Side-chain substitutions in a minibinder against a guanylyltransferase

The starting design was a 69-residue minibinder that set two helices and a trailing loop against its target, a probable molybdenum cofactor guanylyltransferase from Desulfovibrionaceae. All structures and binding outcomes described here were computed, and none came from an assay.

Target sequence: MPNQSKITGIILAGGLGTRMGTVKKALLEVGGKTILRRLLDVYTPLFDEVIIAARDTKDFSSYGVPVALDHFQARSSLTGIHAGLKAMNSSHGFFAACDTPFLRPGLVQRLLTKVTPDDDVVIPIKEDGYREPLCAVYSKRCLEMIDAQLRQENFRIVGFFDQVRVREVPVTDLMAGDPELISFFNVNHPEELAQARQMIKRNPKAF

Starting design: RPTRRERRRERRRHRLRFYLRQYLRAVERARQGNGGGAAIAELMGDLLIEALANPEEEDRDDRDDDYER

The predicted pose of the binder on its target:
Amino acid sequence: MPNQSKITGIILAGGLGTRMGTVKKALLEVGGKTILRRLLDVYTPLFDEVIIAARDTKDFSSYGVPVALDHFQARSSLTGIHAGLKAMNSSHGFFAACDTPFLRPGLVQRLLTKVTPDDDVVIPIKEDGYREPLCAVYSKRCLEMIDAQLRQENFRIVGFFDQVRVREVPVTDLMAGDPELISFFNVNHPEELAQARQMIKRNPKAF
Amino acid sequence: RPTRRERRRERRRHRLRFYLRQYLRAVERARQGNGGGAAIAELMGDLLIEALANPEEEDRDDRDDDYER
Repeated sequence: MPNQSKITGIILAGGLGTRMGTVKKALLEVGGKTILRRLLDVYTPLFDEVIIAARDTKDFSSYGVPVALDHFQARSSLTGIHAGLKAMNSSHGFFAACDTPFLRPGLVQRLLTKVTPDDDVVIPIKEDGYREPLCAVYSKRCLEMIDAQLRQENFRIVGFFDQVRVREVPVTDLMAGDPELISFFNVNHPEELAQARQMIKRNPKAF
Repeated sequence: RPTRRERRRERRRHRLRFYLRQYLRAVERARQGNGGGAAIAELMGDLLIEALANPEEEDRDDRDDDYER
């Protein structure tokens, strides 16, 4: 079983909230906390090293963890993964984007138990065959392929997967830590943000 | 190679399937006495209804969300 202290936690904070106004999505508030704060509250008990990947340090330096800056101009999640991989001191990193305000530590813990040293990507796969590349583990060995892909201006996160060892974890194997799989609820639309805020107000322990 | 419109429609279908699947899962947990299930079922059900009522949402574009393409 891998030692969790040897996996770095990286929070991808570079996303724009275009549909919800021109704000940093990481700083949107759900239930009185920014999404970034919610993820940090999940991360700090689980990881010895925690890094925020962002385009700049403004608004992030006060959270008490290092900020890894993007090395590419392109606004893409792959750019943030590249920055996090480059900055981390471990062989593997767990990555989550600031669009999953209800990430459950139990789901993360179970995903981490699936990681072996030889895995390059450890990624949830849903019943419909879709994967969660922004709630996944990446090895530092991916850095070279991601760098090459970004230089070719190919921003699809999964674009390099056929060049590396990918372990797909059925979400049913993660449900013991998150029975409703609420970890994969994304806030990408104004109605999702509004509903998330209403439901946590009514049920603060459920979220 | 799918068009931009076809990719948006696929993302919408995937999102709707997620809401429905999570709704059904949460309802079953609520029926088994898990209190968190009722709250999540309400969340997912309301989102599903809103998305079905607003099909033009599939025409929205977020250029920064390349990892779904």

On the binder's first helix, F18 lay against target F184 and F185, while R25 and R29 formed salt bridges with target E127 and E180. The second helix presented a nonpolar stripe of I40, L43, M44 and L47 to the surface around target I182, F185 and M199. The largely acidic tail reached toward target L16, D99 and R156.

Following I40L and E57D, the complex was predicted to be less stable than with the starting design. Binder I40 had rested against target E180, I182 and F207, and leucine, which branches farther from the backbone, may have fitted there less well. E57D retained a negative charge at a position near target E191. The mutant could not be placed reliably, and neither substitution was kept.

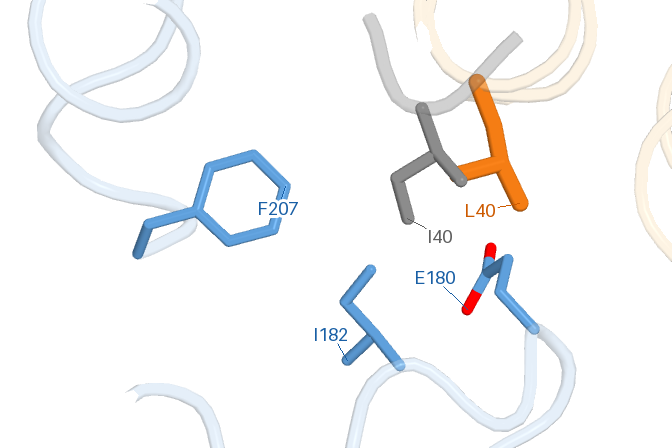
Binder substitution I40L beside target E180, I182 and F207, with the old side chain gray, the new one orange and target residues blue. Here and below, any dashes link polar atoms that lie close in one sampled model; some don't hold up in repeat predictions, and the text doesn't count them.

The binder was next altered by F18L and A39E, and its predicted grip was greatly loosened. Leucine offered less surface than the ring that had met target F184 and F185, while glutamate added bulk and charge where alanine had touched target N203. Either could have been harmful, but there was no dependable bound model to consult.

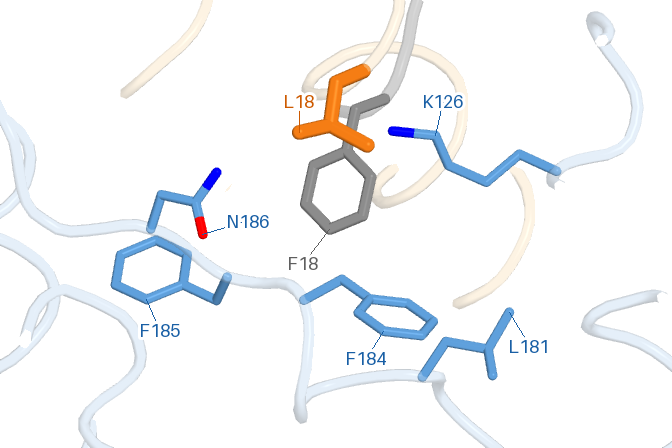
Binder substitution F18L among target L181, F184 and F185.

Swapped into the starting design, R25M and I40L severely impaired computed binding. Methionine could not reproduce the salt bridge from binder R25 to target E127, and leucine again reshaped the side chain facing target I182 and F207. The binder's position became uncertain. Its recurrence in poorer mutants cast suspicion on I40L, although it was never tested alone.

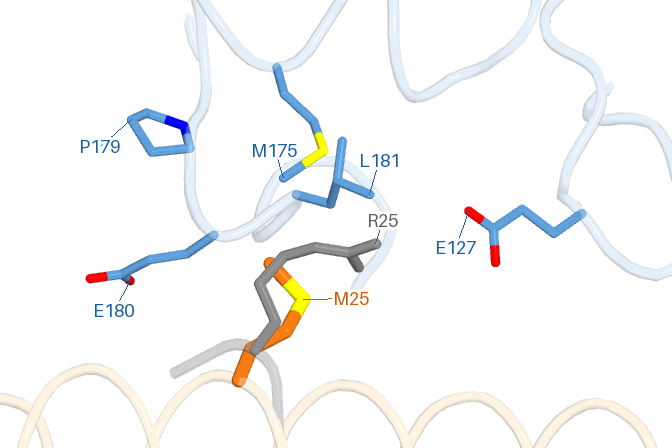
Binder substitution R25M near target E127, M175 and E180.

For the mutant carrying H14Y and E57N, the predicted strength of binding stayed about the same. Tyrosine preserved histidine's hydrogen bond to target K126 and its contact with Y130, but lost the bond to D128. Asparagine replaced a like-charge approach to target E191 with a hydrogen bond. Gains and losses may have balanced, and the starting design was retained.

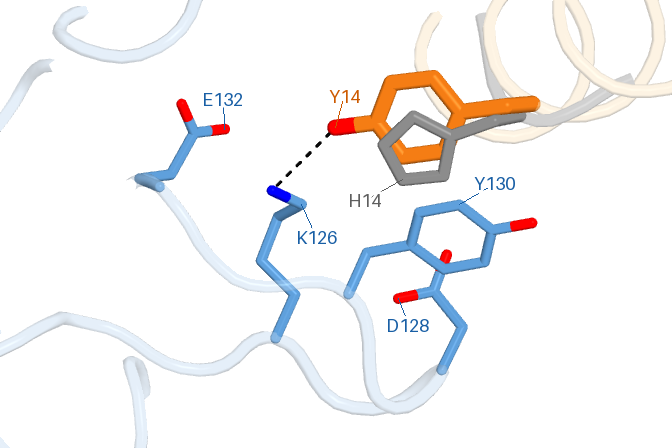
Binder substitution H14Y beside target K126, D128 and Y130.

Q22M and I40N greatly weakened modelled binding. Methionine lacked the amide through which binder Q22 had hydrogen-bonded to the backbone of target E180, and asparagine put a polar group where isoleucine had met the nonpolar target residues I182 and F207. Both were plausible costs, though no trustworthy bound arrangement emerged.

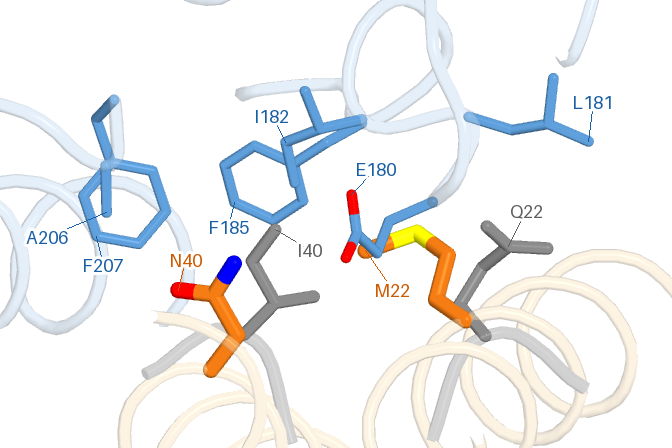
Binder substitutions I40N and Q22M, overlaid on the earlier design's pose, near target E180, I182 and F207.

Following R21A and L43H, the complex was predicted to be far less stable. Binder R21 had only grazed target E127 and D128, whereas L43 had nestled against target F185, Q195 and M199. A polar histidine may have suited that largely nonpolar site poorly, but the mutant's placement was unresolved and the two effects could not be separated.

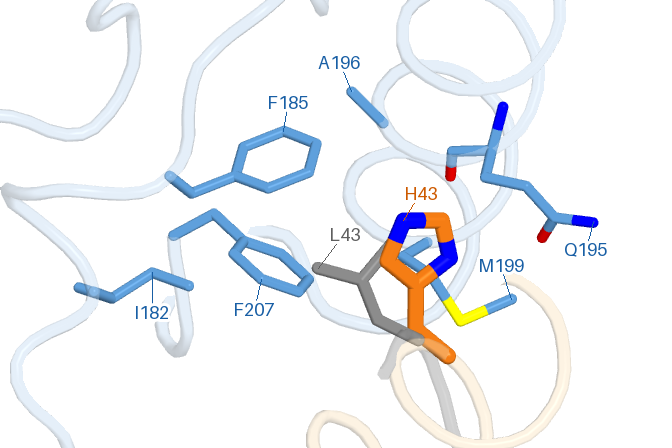
Binder substitution L43H, overlaid on the earlier design's pose, among target F185, Q195 and M199.

When the binder was altered by R60Y and D64T, its predicted grip remained much as it was. Tyrosine leaned against target R19, which arginine had scarcely reached, while threonine gave up aspartate's contact with target L16. One tail contact had apparently been traded for another, and the starting design remained the best design so far.

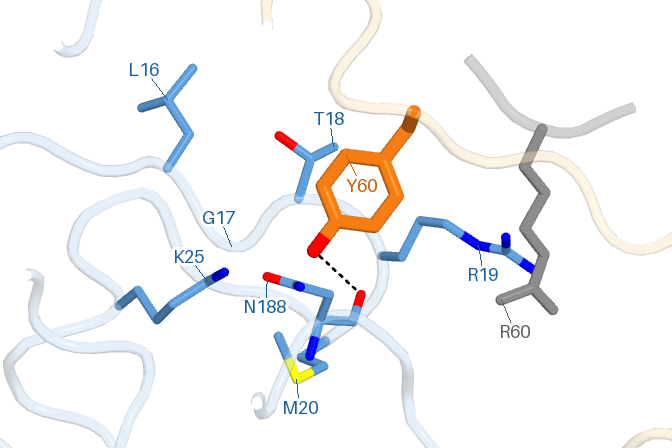
Binder substitution R60Y near target L16 and R19, with the old binder superimposed on the new pose.

Introduced into that design, L43F and L47V boosted predicted binding. Phenylalanine kept leucine's contacts with target F185, Q195 and M199 and also reached F102 and I182. The smaller valine still met target F185 and Q195 but withdrew from the acidic E191 and E192. The ring probably filled the nonpolar site more fully, perhaps with valine making room one helical turn away, though neither could be credited alone. Binder R15 lost its hold on target H189, but the pair was carried forward.

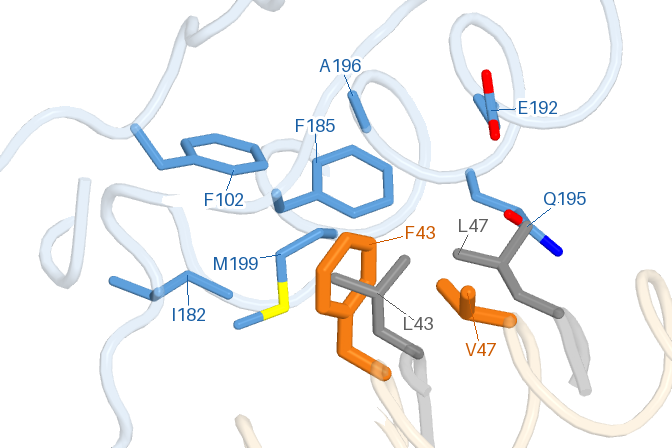
Binder substitutions L43F and L47V among target F102, I182, F185, Q195 and M199.

For the mutant adding E10I and I40K, the expected strength of binding shrank sharply. In the best design so far, binder E10 had only brushed target Y130, and I40 had lain against target E180. Lysine might seem a good partner for that glutamate, but the nonpolar residues nearby may have made its charge costly to bury. No reliable complex was obtained, and both substitutions were dropped.

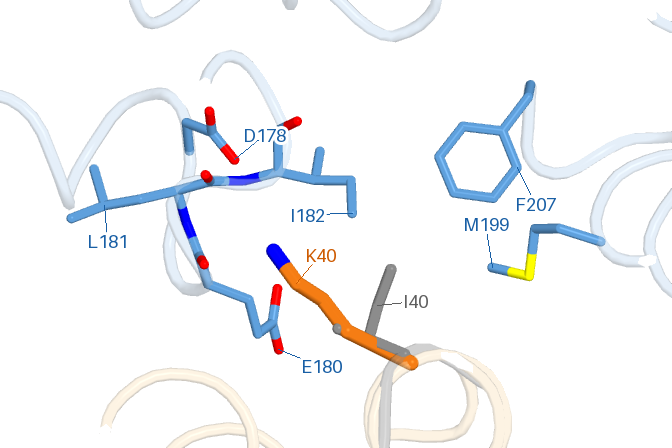
Binder substitution I40K, overlaid on the earlier design's pose, near target E180, I182 and F207.

D66E and E68Q left computed binding essentially unchanged. Binder residue 66 exchanged a hydrogen bond to target S77 and contact with I157 for contact with P133. Binder residue 68 lost its salt bridge to target R156 and moved from V158 to R131. The tail seemed able to settle in comparably favorable ways, and the pair was not adopted.

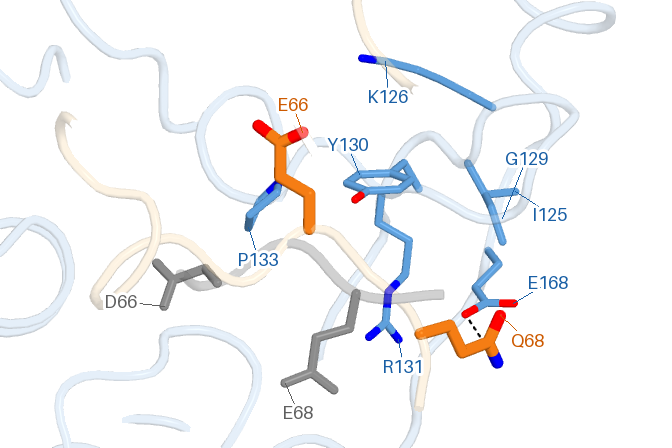
Binder substitutions D66E and E68Q near target Y130, R131 and P133, with the old binder superimposed on the new pose.

Following D46M and R63K, the modelled complex was about equally stable. Methionine kept the backbone hydrogen bond to target Q195 and lay along Q195 and M199, possibly compensating for the loss of aspartate's salt bridge to target R202. Binder R63 had lacked a steady partner, and lysine only skimmed target S77 and D99. Neither substitution was retained.

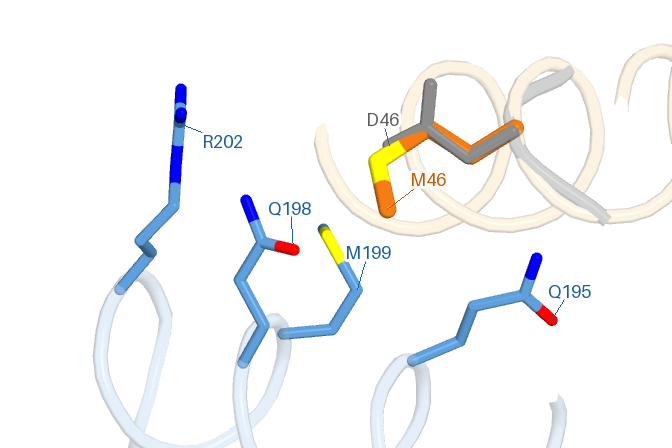
Binder substitution D46M beside target Q195, M199 and R202.

The binder was then altered by A26N and D59L, which greatly loosened its predicted grip. Binder A26 had made only glancing contact with target E180, as had binder D59 with target R19. These slight contacts did not explain so large a loss, and the mutant, which could not be positioned with confidence, was set aside.

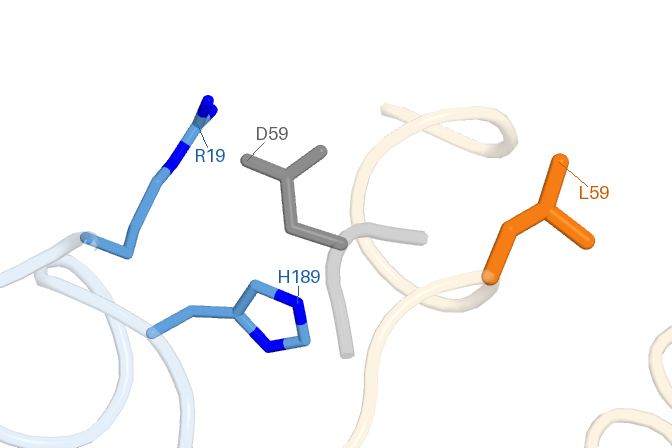
Binder substitution D59L, overlaid on the earlier design's pose, near target R19 and H189.

Swapped into the best design so far, R25I and G36E improved predicted binding. Isoleucine gave up arginine's salt bridge to target E127 and contact with M175, settling against E180 instead. Where glycine had made no lasting contact, glutamate formed a salt bridge with target R104 and touched F207, despite approaching the like charge of E180. These new interactions may have outweighed the losses, which included the hydrogen bond from binder Q22 to target E180. Both substitutions were carried forward, so arginine at binder position 25 was dispensable in this setting.

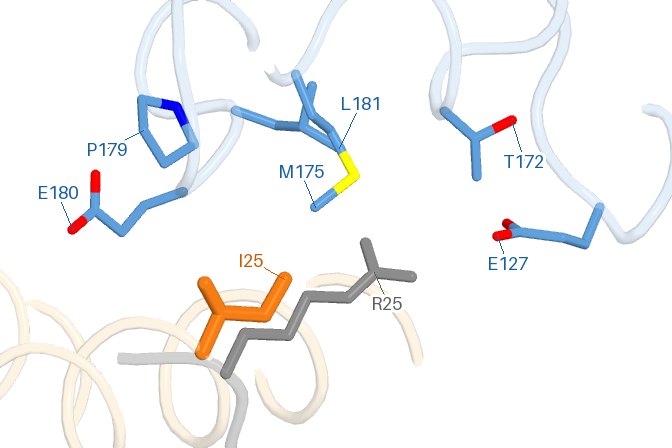
Binder substitution R25I near target E127, M175 and E180.

For the mutant bearing R29V and D65Y, the computed strength of binding fell. Valine still touched target P179 and E180 but could not form arginine's salt bridge with E180. Tyrosine lost aspartate's contact with target R156 and hardly reached Y130. Elsewhere, binder H14 lost contacts with target K126 and D128, while binder R15 gained a salt bridge to target E191. Poorer charge pairing at either substituted position may have contributed, and the pair was discarded.

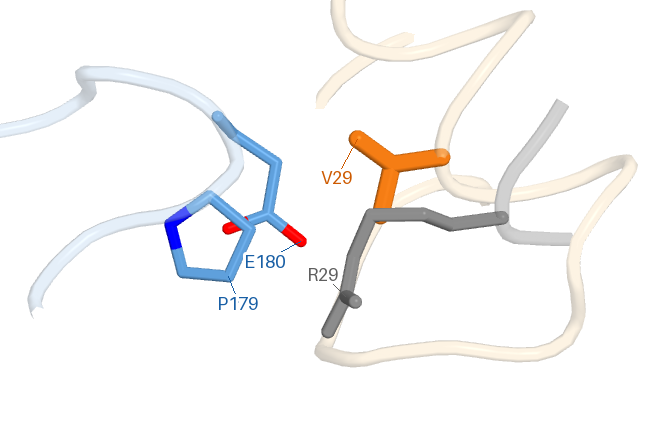
Binder substitution R29V beside target P179 and E180.

N54R and E68Q strengthened predicted binding. Binder N54 had had no consistent partner, whereas arginine lay against target H189 and formed a salt bridge with E191. Glutamine surrendered the salt bridge to target R156 and contacted V158. Because E68Q had made little difference alongside D66E, arginine was the likelier source of the gain, although no mutant isolated it. Both substitutions were kept.

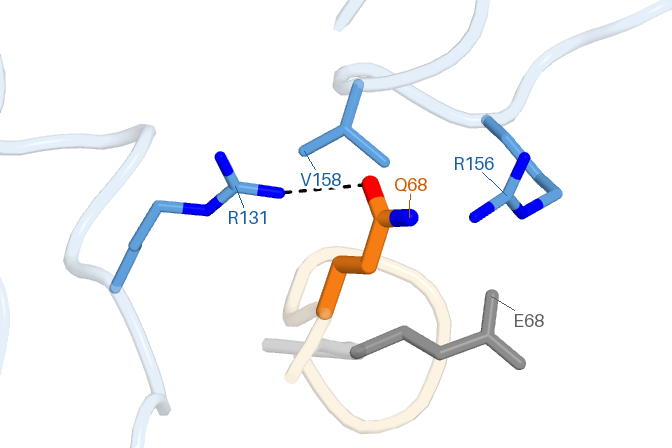
Binder substitution E68Q near target R131, R156 and V158.

This last mutant was the best overall. It combined R25I, G36E, L43F, L47V, N54R and E68Q, had a confidently modelled interface, and was predicted to bind far better than the starting design.

Final design: RPTRRERRRERRRHRLRFYLRQYLIAVERARQGNGEGAAIAEFMGDVLIEALARPEEEDRDDRDDDYQR

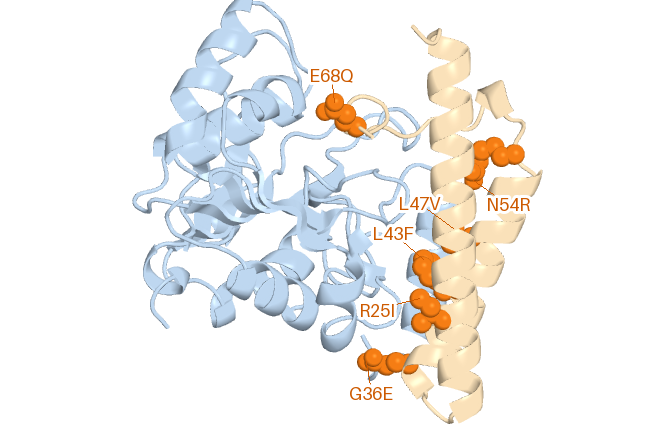
The final complex, with the target pale blue, the binder pale orange and side chains that differ from the start as orange spheres.

Taken together, the predictions favored a nonpolar center on the binder: an aromatic F43 reaching target F102, I182, F185 and M199, a compact V47 beside it, I40 against target I182 and F207, and F18 against target F184. Around this center they favored complementary charges, with binder R29, E36 and R54 facing target E180, R104 and E191, respectively. Because substitutions came in pairs, these individual preferences remained inferences. The tail tolerated several changes, but the predictions argued against replacing binder I40, even with leucine, and against the pairs that shrank F18, made position 43 polar, removed the charge of R29, or combined A26N with D59L.